# A nanobody against an Avibacterium paragallinarum DUF560 protein

The target is a DUF560 domain-containing protein from Avibacterium paragallinarum, possibly just one domain of it.

Target sequence: MGCRSLLKKHFLNVQFEQKHLFYNAGYSAIDKADISSLYASWYYTPTNNTTLFTGFDGIYRKVKEKTNSYKMLGARFGLYHQFNEKLDLTLLASIKSTRYLQHNAILETKRKDNHFIYQAILSFPNVFYKGITPNVIIKRTHNHSNVDWLYSYKQTELQFNVSFVF

Starting nanobody (VHH): QVQLQESGGGLEQPGGSLRLSCATSGVLFRVEKIGWYRQAPGKQRELVATFYNRRYTDYADFVEGRFTISRDNAKNTVYLQMNGLRPEDTAVYYCHAKGKDVFYQGKSDYWGQGTQVTVSS

Modelled complex:
């Protein structure tokens, strides 16, 4: 087992997506969106129990109303670790920067947002009947906008859920 | 993003043995279920043997102790050792995995192409 190639521990994925969304109805303002997205990800598995993740995202969203059009750049980071057959940990961090393309006269600015998410997940596979996995999730979100009075916020979530596999 | 490739099927006599292999490729690090199903002509696909959460094994009643599921995590491979083969074991055997990439939302069920097992009568 000590002879494994380091190149086999790496997985890279790049995905480009182009979406054209439009609504053809009797409404006078036909809404359409052109969305170009680039996603790149890198997974590194230094051991069978550990995975590291780095991801980059680029999104260009163009809609008819330019004050709602934006560019977004993001980075995501992750750690997955299996401590034993009954306990996994997942840590995630996400940073994204959204820049709106046009000055909004009502807001008196071009909107700029910086969005941060930090998340920890404890998973308890094999603690109960087979196929049942309880999870505990803590998530902290921090959105900072230059339109502070309307779009800035902070949020902490604590979630408990159960996954079933049949 | 994840591919399952079966091998080891073939023609065998009653009472014979075969060992099926399912190699996984791609990133499948949070596996909730992985194992084997089979489908005979004109019948519904049915579970043969599976691991749950990388630990618990389960076997269909018709296996009657004749098959053993095992795994080699270093090779990312799951095996089905089939002993005491019977004509009614004739079917296409499929590898199945259920798991999620926790860093991206995506497809949660993966199936192989299948491998034919034929037991002559």
């Amino acid at each position: 087992m000590g002879c494994r190639s380091l190149l086999k521990k790496h997985f890279l994925n790049v995905q480009f997506e182009q979406k054209h969304l439009f609504y053809n109805a009797g409404y006078s303002a036909i809404d359409k969106a052109d969305i170009s997205s680039l996603y790149a990800s890198w997974y590194y598995t230094p051991t069978n129990n550990t995975t590291l993740f780095t991801g980059f995202d680029g999104i260009y969203r163009k809609v008819k109303e330019k004050t709602n059009s934006y560019k977004m750049l993001g980075a995501r980071f992750g750690l997955y670790h299996q401590f034993n057959e009954k306990l996994d940990l997942t840590l995630l961090a996400s940073i994204k920067s959204t820049r709106y393309l046009q000055h909004n006269a009502i807001l008196e600015t071009k909107r700029k947002d910086n969005h941060f998410i930090y998340q920890a997940i404890l998973s308890f596979p094999n603690v109960f009947y087979k196929g049942i996995t309880p999870n505990v999730i803590i998530k902290r979100t921090h959105n900072h906008s230059n339109v502070d009075w309307l779009y800035s916020y902070k949020q902490t979530e604590l979630q408990f859920n159960v996954s079933f596999v049949f | 993003q994840v591919q399952l490739q079966e091998s080891g099927g073939g023609l065998e006599q009653p009472g014979g043995s075969l060992r099926l292999s399912c190699a996984t490729s791609g990133v499948l690090f949070r596996v909730e279920k992985i194992g084997w199903y089979r489908q005979a002509p004109g019948k519904q696909r049915e579970l043969v043997a599976t691991f749950y959460n990388r630990r618990y094994t389960d076997y269909a009643d018709f296996v009657e102790g004749r098959f053993t599921i095992s795994r080699d995590n270093a090779k990312n491979t799951v095996y089905l050792q089939m002993n005491g083969l019977r004509p009614e074991d004739t079917a296409v055997y499929y590898c199945h995995a259920k798991g999620k990439d926790v860093f991206y939302q995506g497809k949660s069920d993966y199936w192989g192409q299948g491998t034919q097992v034929t037991v002559s009568s």

The site spans a strand surface, including target Tyr43, Phe53, Arg76 and Tyr80, and loop residues such as Asn126, Lys130 and Val165. Numbering is sequential along each chain and follows no antibody scheme. All structures and binding outcomes here come from computation, not measurement.

Each step swaps nanobody residues in the baseline, the best design up to that point, and is compared with it.

## Step 1: Tyr52Leu

With Tyr52Leu, predicted affinity is essentially unchanged, and the baseline stays. In CDR2, Tyr52 rests against target Lys130, Gly131 and Val165, whereas leucine only grazes this area. Binder Asp58 loses its salt bridge to target Lys130, while binder Asn53 gains a hydrogen bond to target Asn126. The aromatic ring appears dispensable.

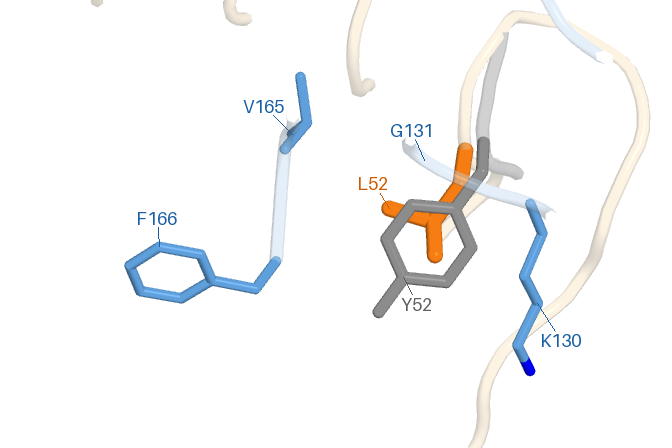
Tyr52Leu near target Lys130, Gly131 and Val165, with the old side chain gray, the new one orange and target residues blue. Here and below, any dashes link polar atoms that lie close in one sampled model; the text follows the consensus of the predictions, so the two can differ.

## Step 2: Phe29Ser + Arg54Lys + Tyr56Phe

This variant ranks lower and is dropped. In the baseline, CDR1's Phe29 contacts target Tyr43 and Tyr80, while CDR2's Arg54 and Tyr56 hydrogen-bond to target Gln82 and the Asn126 backbone, respectively. The variant cannot be placed reliably, so its contacts are unknown. Lost hydrophobic bulk or altered hydrogen bonding could be responsible.

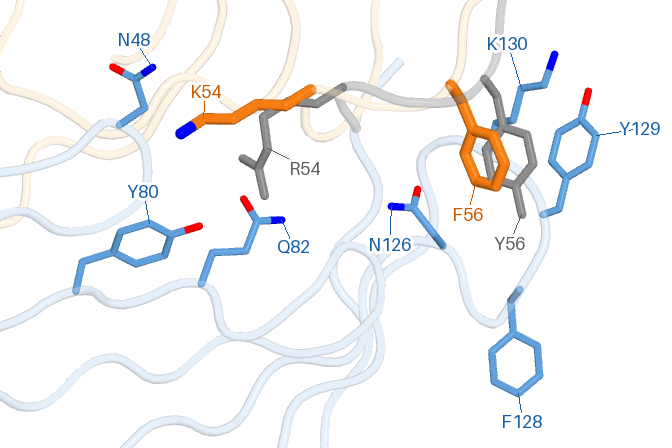
Tyr56Phe and Arg54Lys with target Gln82, Asn126 and Lys130.

## Step 3: Phe29Leu

Predicted affinity increases with Phe29Leu, which becomes the baseline. Leucine settles against target Thr51 instead of Tyr43 and Tyr80, and binder Val102 picks up contact with target Tyr80. A smaller side chain that remains hydrophobic may let CDR1 and CDR3 share this surface more comfortably.

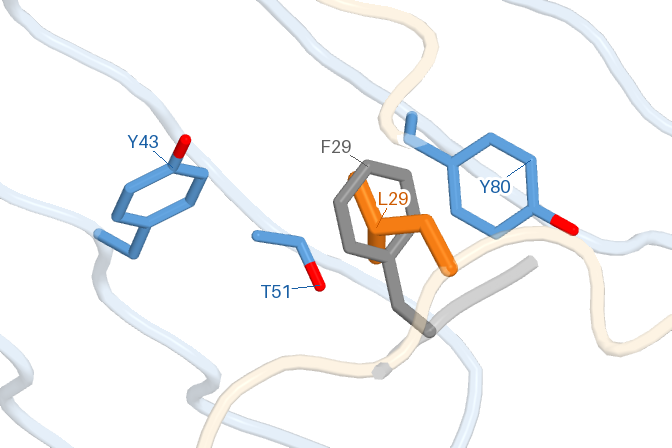
Phe29Leu beside target Tyr43, Thr51 and Tyr80.

## Step 4: Leu29Phe + Arg55Ile + Lys107Ile

These swaps score level with the baseline and are not kept. The restored Phe29 touches target Tyr43 and Thr51. In CDR2, Ile55 removes a positive charge near target Lys86 and lies against Glu85 and Asn126. CDR3's position 107 goes from marginal contact to none that persists. Relief of repulsion may offset the return to phenylalanine, but the effects are not separated.

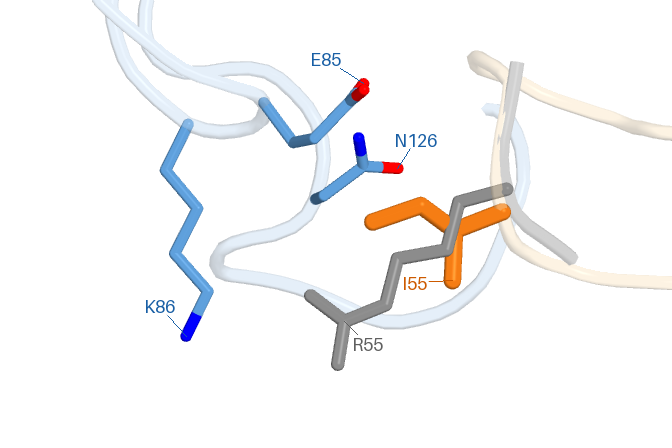
Arg55Ile with target Glu85, Lys86 and Asn126.

## Step 5: Lys33Leu + Tyr52Ile + Tyr104Arg

The combination outperforms the baseline in silico and replaces it. CDR1's Leu33 keeps contact with target Val165 but gives up lysine's hydrogen bond to the Phe166 backbone. Ile52 still meets target Lys130. In CDR3, Arg104 retains tyrosine's contact with target Phe53 and adds a hydrogen bond to Ser41, though it brings a like charge near Arg76. The new bond or the more hydrophobic residue at 33 may help, but no swap earns individual credit.

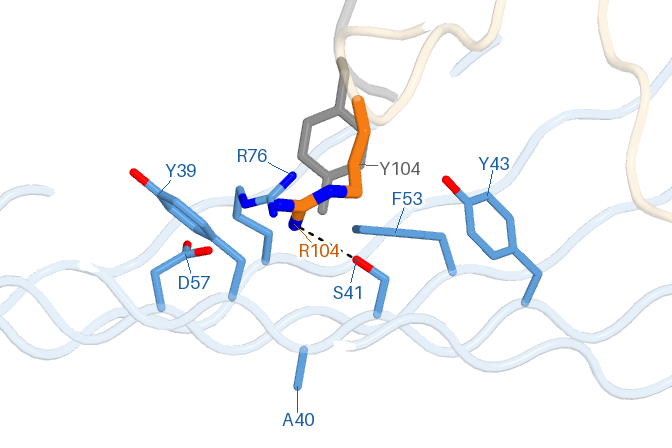
Tyr104Arg among target Ser41, Phe53 and Arg76.

## Step 6: Arg30Lys + Asn53Pro + Arg104Phe

This design scores far below the baseline and is discarded. No dependable complex emerges. CDR1's Arg30 had engaged target Tyr80, Asp88 and Ser123, and the shorter lysine may not reach them all. Proline lacks the backbone NH and side-chain amide of Asn53, which bonds to target Asn126 and Thr133. Phenylalanine cannot reproduce Arg104's bond to target Ser41.

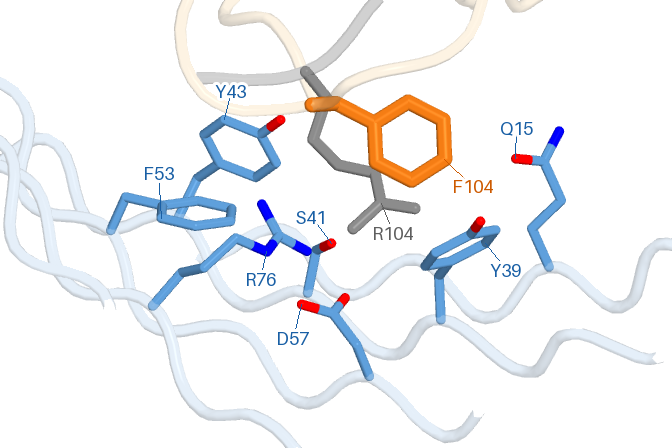
Arg104Phe with target Ser41, Phe53 and Arg76.

## Step 7: Arg30Ser

Arg30Ser alone brings a large decrease in predicted affinity, so arginine stays. The variant's binding mode is uncertain. Arg30 lies against target Tyr80, forms a salt bridge with Asp88 and hydrogen-bonds to Ser123. Serine has neither the length nor the charge for this, which suggests that Arg30 is an anchor.

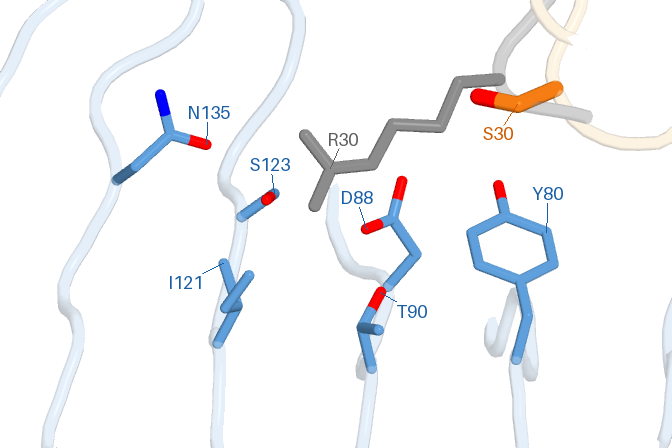
Arg30Ser overlaid on the earlier design's pose, near target Tyr80, Asp88 and Ser123.

## Step 8: Glu32Leu + Asn53Tyr + Asp101Thr

The trio is far inferior by the score and is set aside. The model gives it no trustworthy placement. In the baseline, CDR1's Glu32 touches target Val165, Asn53 bonds to target Asn126 and Thr133, and CDR3's Asp101 bonds to target Tyr43. A bulky tyrosine might crowd the loop around Asn126, and threonine might miss Tyr43, but neither swap is tested alone.

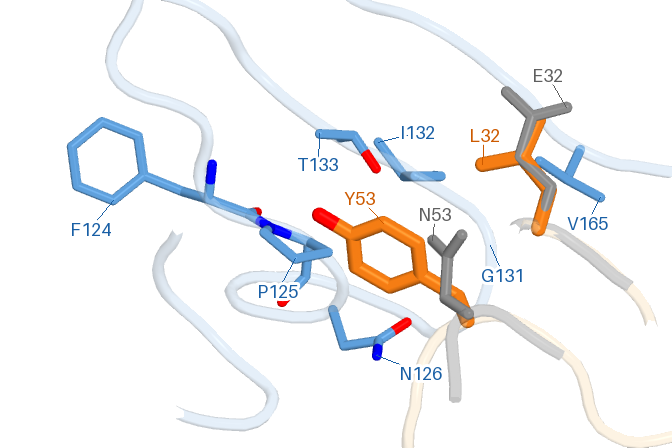
Asn53Tyr and Glu32Leu overlaid on the earlier design's pose, with target Asn126, Thr133 and Val165.

## Step 9: Tyr56Gln + Phe103Leu

This pair ranks much lower, leaving the baseline in place. Its position on the target is unresolved. Tyr56 had rested against target Asn126 and Lys130, while CDR3's Phe103 covered a broad patch including target Tyr43, Phe53, Gly78, Tyr80 and Leu92. Glycine leaves room for a flat ring that leucine may fill poorly, making Phe103Leu a plausible but unproven cause.

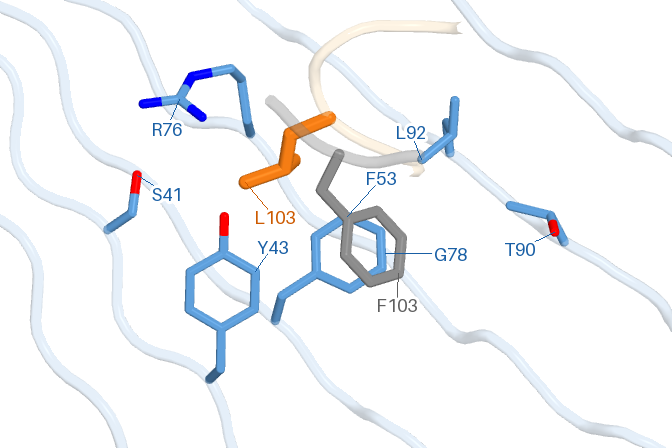
Phe103Leu amid target Tyr43, Phe53, Gly78 and Leu92.

## Step 10: Ile52Ser + Arg54Glu + Val102Gln

Predicted affinity decreases sharply, and the swaps are not adopted. No reliable structure shows why. Ile52 against target Lys130 and Val102 against target Thr90 both become polar, possibly weakening nonpolar contact. Arg54 only brushes target Gln82 and Glu85, but glutamate there could be repelled by Glu85.

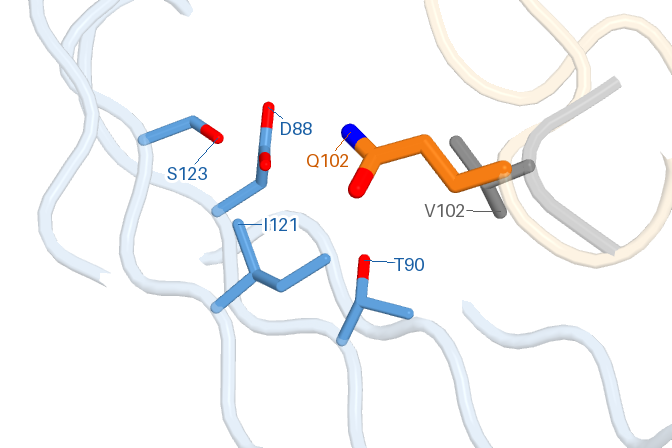
Val102Gln near target Asp88, Thr90 and Ile121.

## Step 11: Ile52Thr + Arg54Tyr + Arg104Gly

This set badly underperforms in silico and is rejected. Its docking is uncertain too. Threonine offers target Lys130 less hydrocarbon than isoleucine does, and Tyr54 replaces a lightly engaged arginine. Glycine removes the side chain that reached target Ser41 and Phe53 and may loosen CDR3. Any of these could contribute.

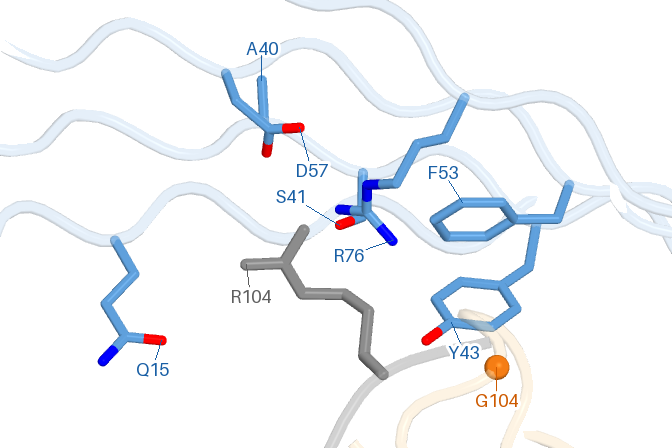
Arg104Gly overlaid on the earlier design's pose, with target Ser41, Phe53 and Arg76.

## Step 12: Ile52Asp

The single swap Ile52Asp scores far below the baseline, which keeps isoleucine. Aspartate might seem a natural partner for target Lys130, yet the model finds no convincing complex. Position 52 probably meets the hydrocarbon stem of that lysine, where a charge would be costly to bury. This fits the tolerance of tyrosine, leucine and isoleucine and the poor showing of variants carrying serine or threonine.

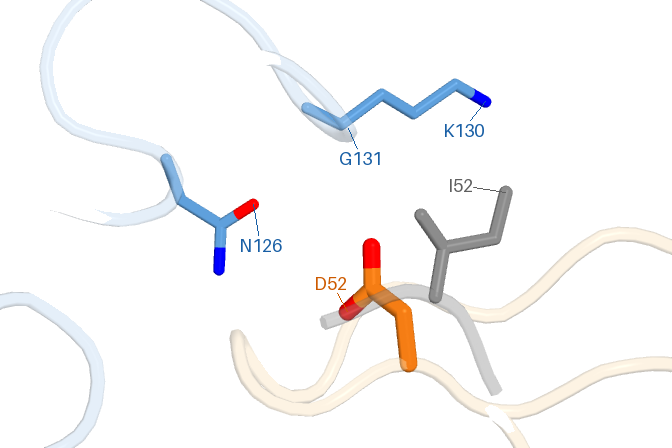
Ile52Asp overlaid on the earlier design's pose, beside target Asn126, Lys130 and Gly131.

## Step 13: Val102Pro + Arg104Glu

The pair is superior by the score and becomes the baseline. Pro102 preserves the contact with target Thr90 and may stiffen CDR3. Glu104 stays against target Phe53, hydrogen-bonds to Tyr43 and forms a salt bridge with Arg76, where arginine had met a like charge. Binder Arg30 loses its bridge to target Asp88 but bonds to Asn135. Charge complementarity is an appealing explanation, although proline may share the credit.

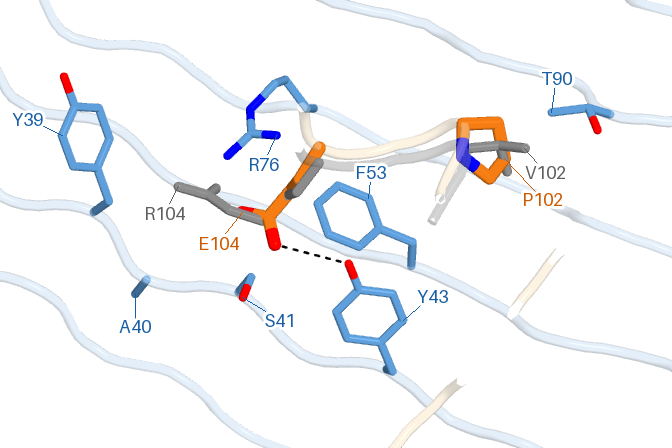
Arg104Glu and Val102Pro with target Tyr43, Phe53, Arg76 and Thr90.

## Step 14: Tyr56Ser + Lys98Arg + Gly99Ile

This variant ranks higher, and all three swaps carry forward. Ser56 keeps contact with target Lys130 but leaves Asn126. In CDR3, Arg98 merely skims target Phe166, and Ile99, like the glycine before it, has no lasting target contact. Binder Arg30 regains its bridge to target Asp88, and binder Ile52 gains contact with Lys130 and Val165. The swapped residues' own contacts do not explain the gain, which may reflect loop shape.

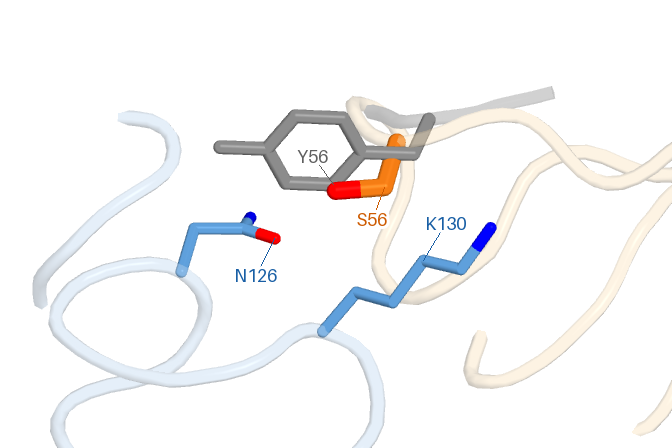
Tyr56Ser beside target Asn126 and Lys130.

## Step 15: Glu32Asp + Asp101Lys

These swaps lower predicted affinity greatly and are not retained. Asp32 still touches target Val165. Lys101, however, loses aspartate's hydrogen bond and close contact with target Tyr43, and binder framework residue Asn76 loses its bond to target Asn48. The charge reversal looks the likelier cause, though it is not isolated.

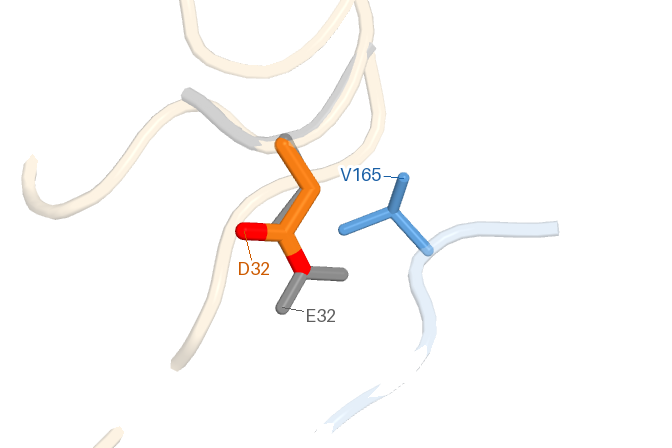
Glu32Asp next to target Val165.

## Step 16: Arg30Tyr + Glu32Gln + Arg54Lys

The variant scores below the baseline, which stands. Gln32 and Lys54 preserve the contacts with target Val165 and Gln82, respectively. Tyr30 lies against target Tyr80 and Asp88 and bonds to Thr90, but lacks arginine's salt bridge and its bond to Ser123. The link from binder Asn76 to target Asn48 also disappears. Tyrosine seems to supply bulk without replacing arginine's polar interactions.

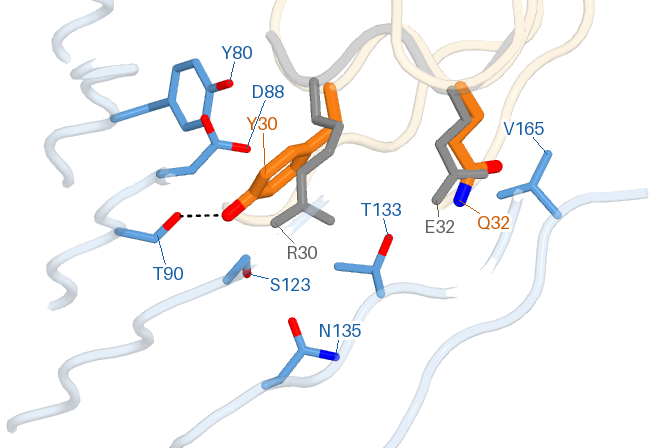
Arg30Tyr and Glu32Gln with target Tyr80, Asp88, Thr90 and Val165.

## The resulting design

The best design comes from step 14. Relative to the start, it carries Phe29Leu + Lys33Leu + Tyr52Ile + Tyr56Ser + Lys98Arg + Gly99Ile + Val102Pro + Tyr104Glu. It ranks far higher than the starting nanobody, and its interface is predicted with confidence.

Final sequence: QVQLQESGGGLEQPGGSLRLSCATSGVLLRVELIGWYRQAPGKQRELVATFINRRSTDYADFVEGRFTISRDNAKNTVYLQMNGLRPEDTAVYYCHARIKDPFEQGKSDYWGQGTQVTVSS

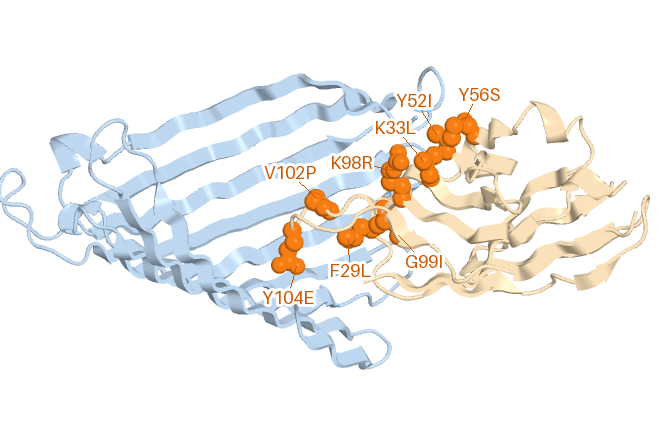
The whole final complex, with the target pale blue, the binder pale orange and side chains that differ from the start as orange spheres.

## What the predictions favor

On the strand surface, the predictions favor binder Arg30, long and positive, reaching across target Tyr80 to Asp88 and Ser123. Beside it, leucine at 29 is preferred to phenylalanine in a direct comparison. CDR3 does best with Asp101 bonding to target Tyr43, Pro102 against Thr90, aromatic Phe103 over the patch around Gly78, and Glu104 paired with Arg76. These CDR3 preferences all rest on combined swaps.

At the target's loops, the predictions favor hydrophobic binder residues at 33 and 52, facing Val165 and Lys130, and a compact polar Asn53 by Asn126. Position 56 can be as small as serine.

The clearest things to avoid are serine at 30 and aspartate at 52, each strongly unfavorable by itself in the model. Lysine at 101, leucine at 103, and proline or tyrosine at 53 also warrant caution, although they appear only alongside other swaps.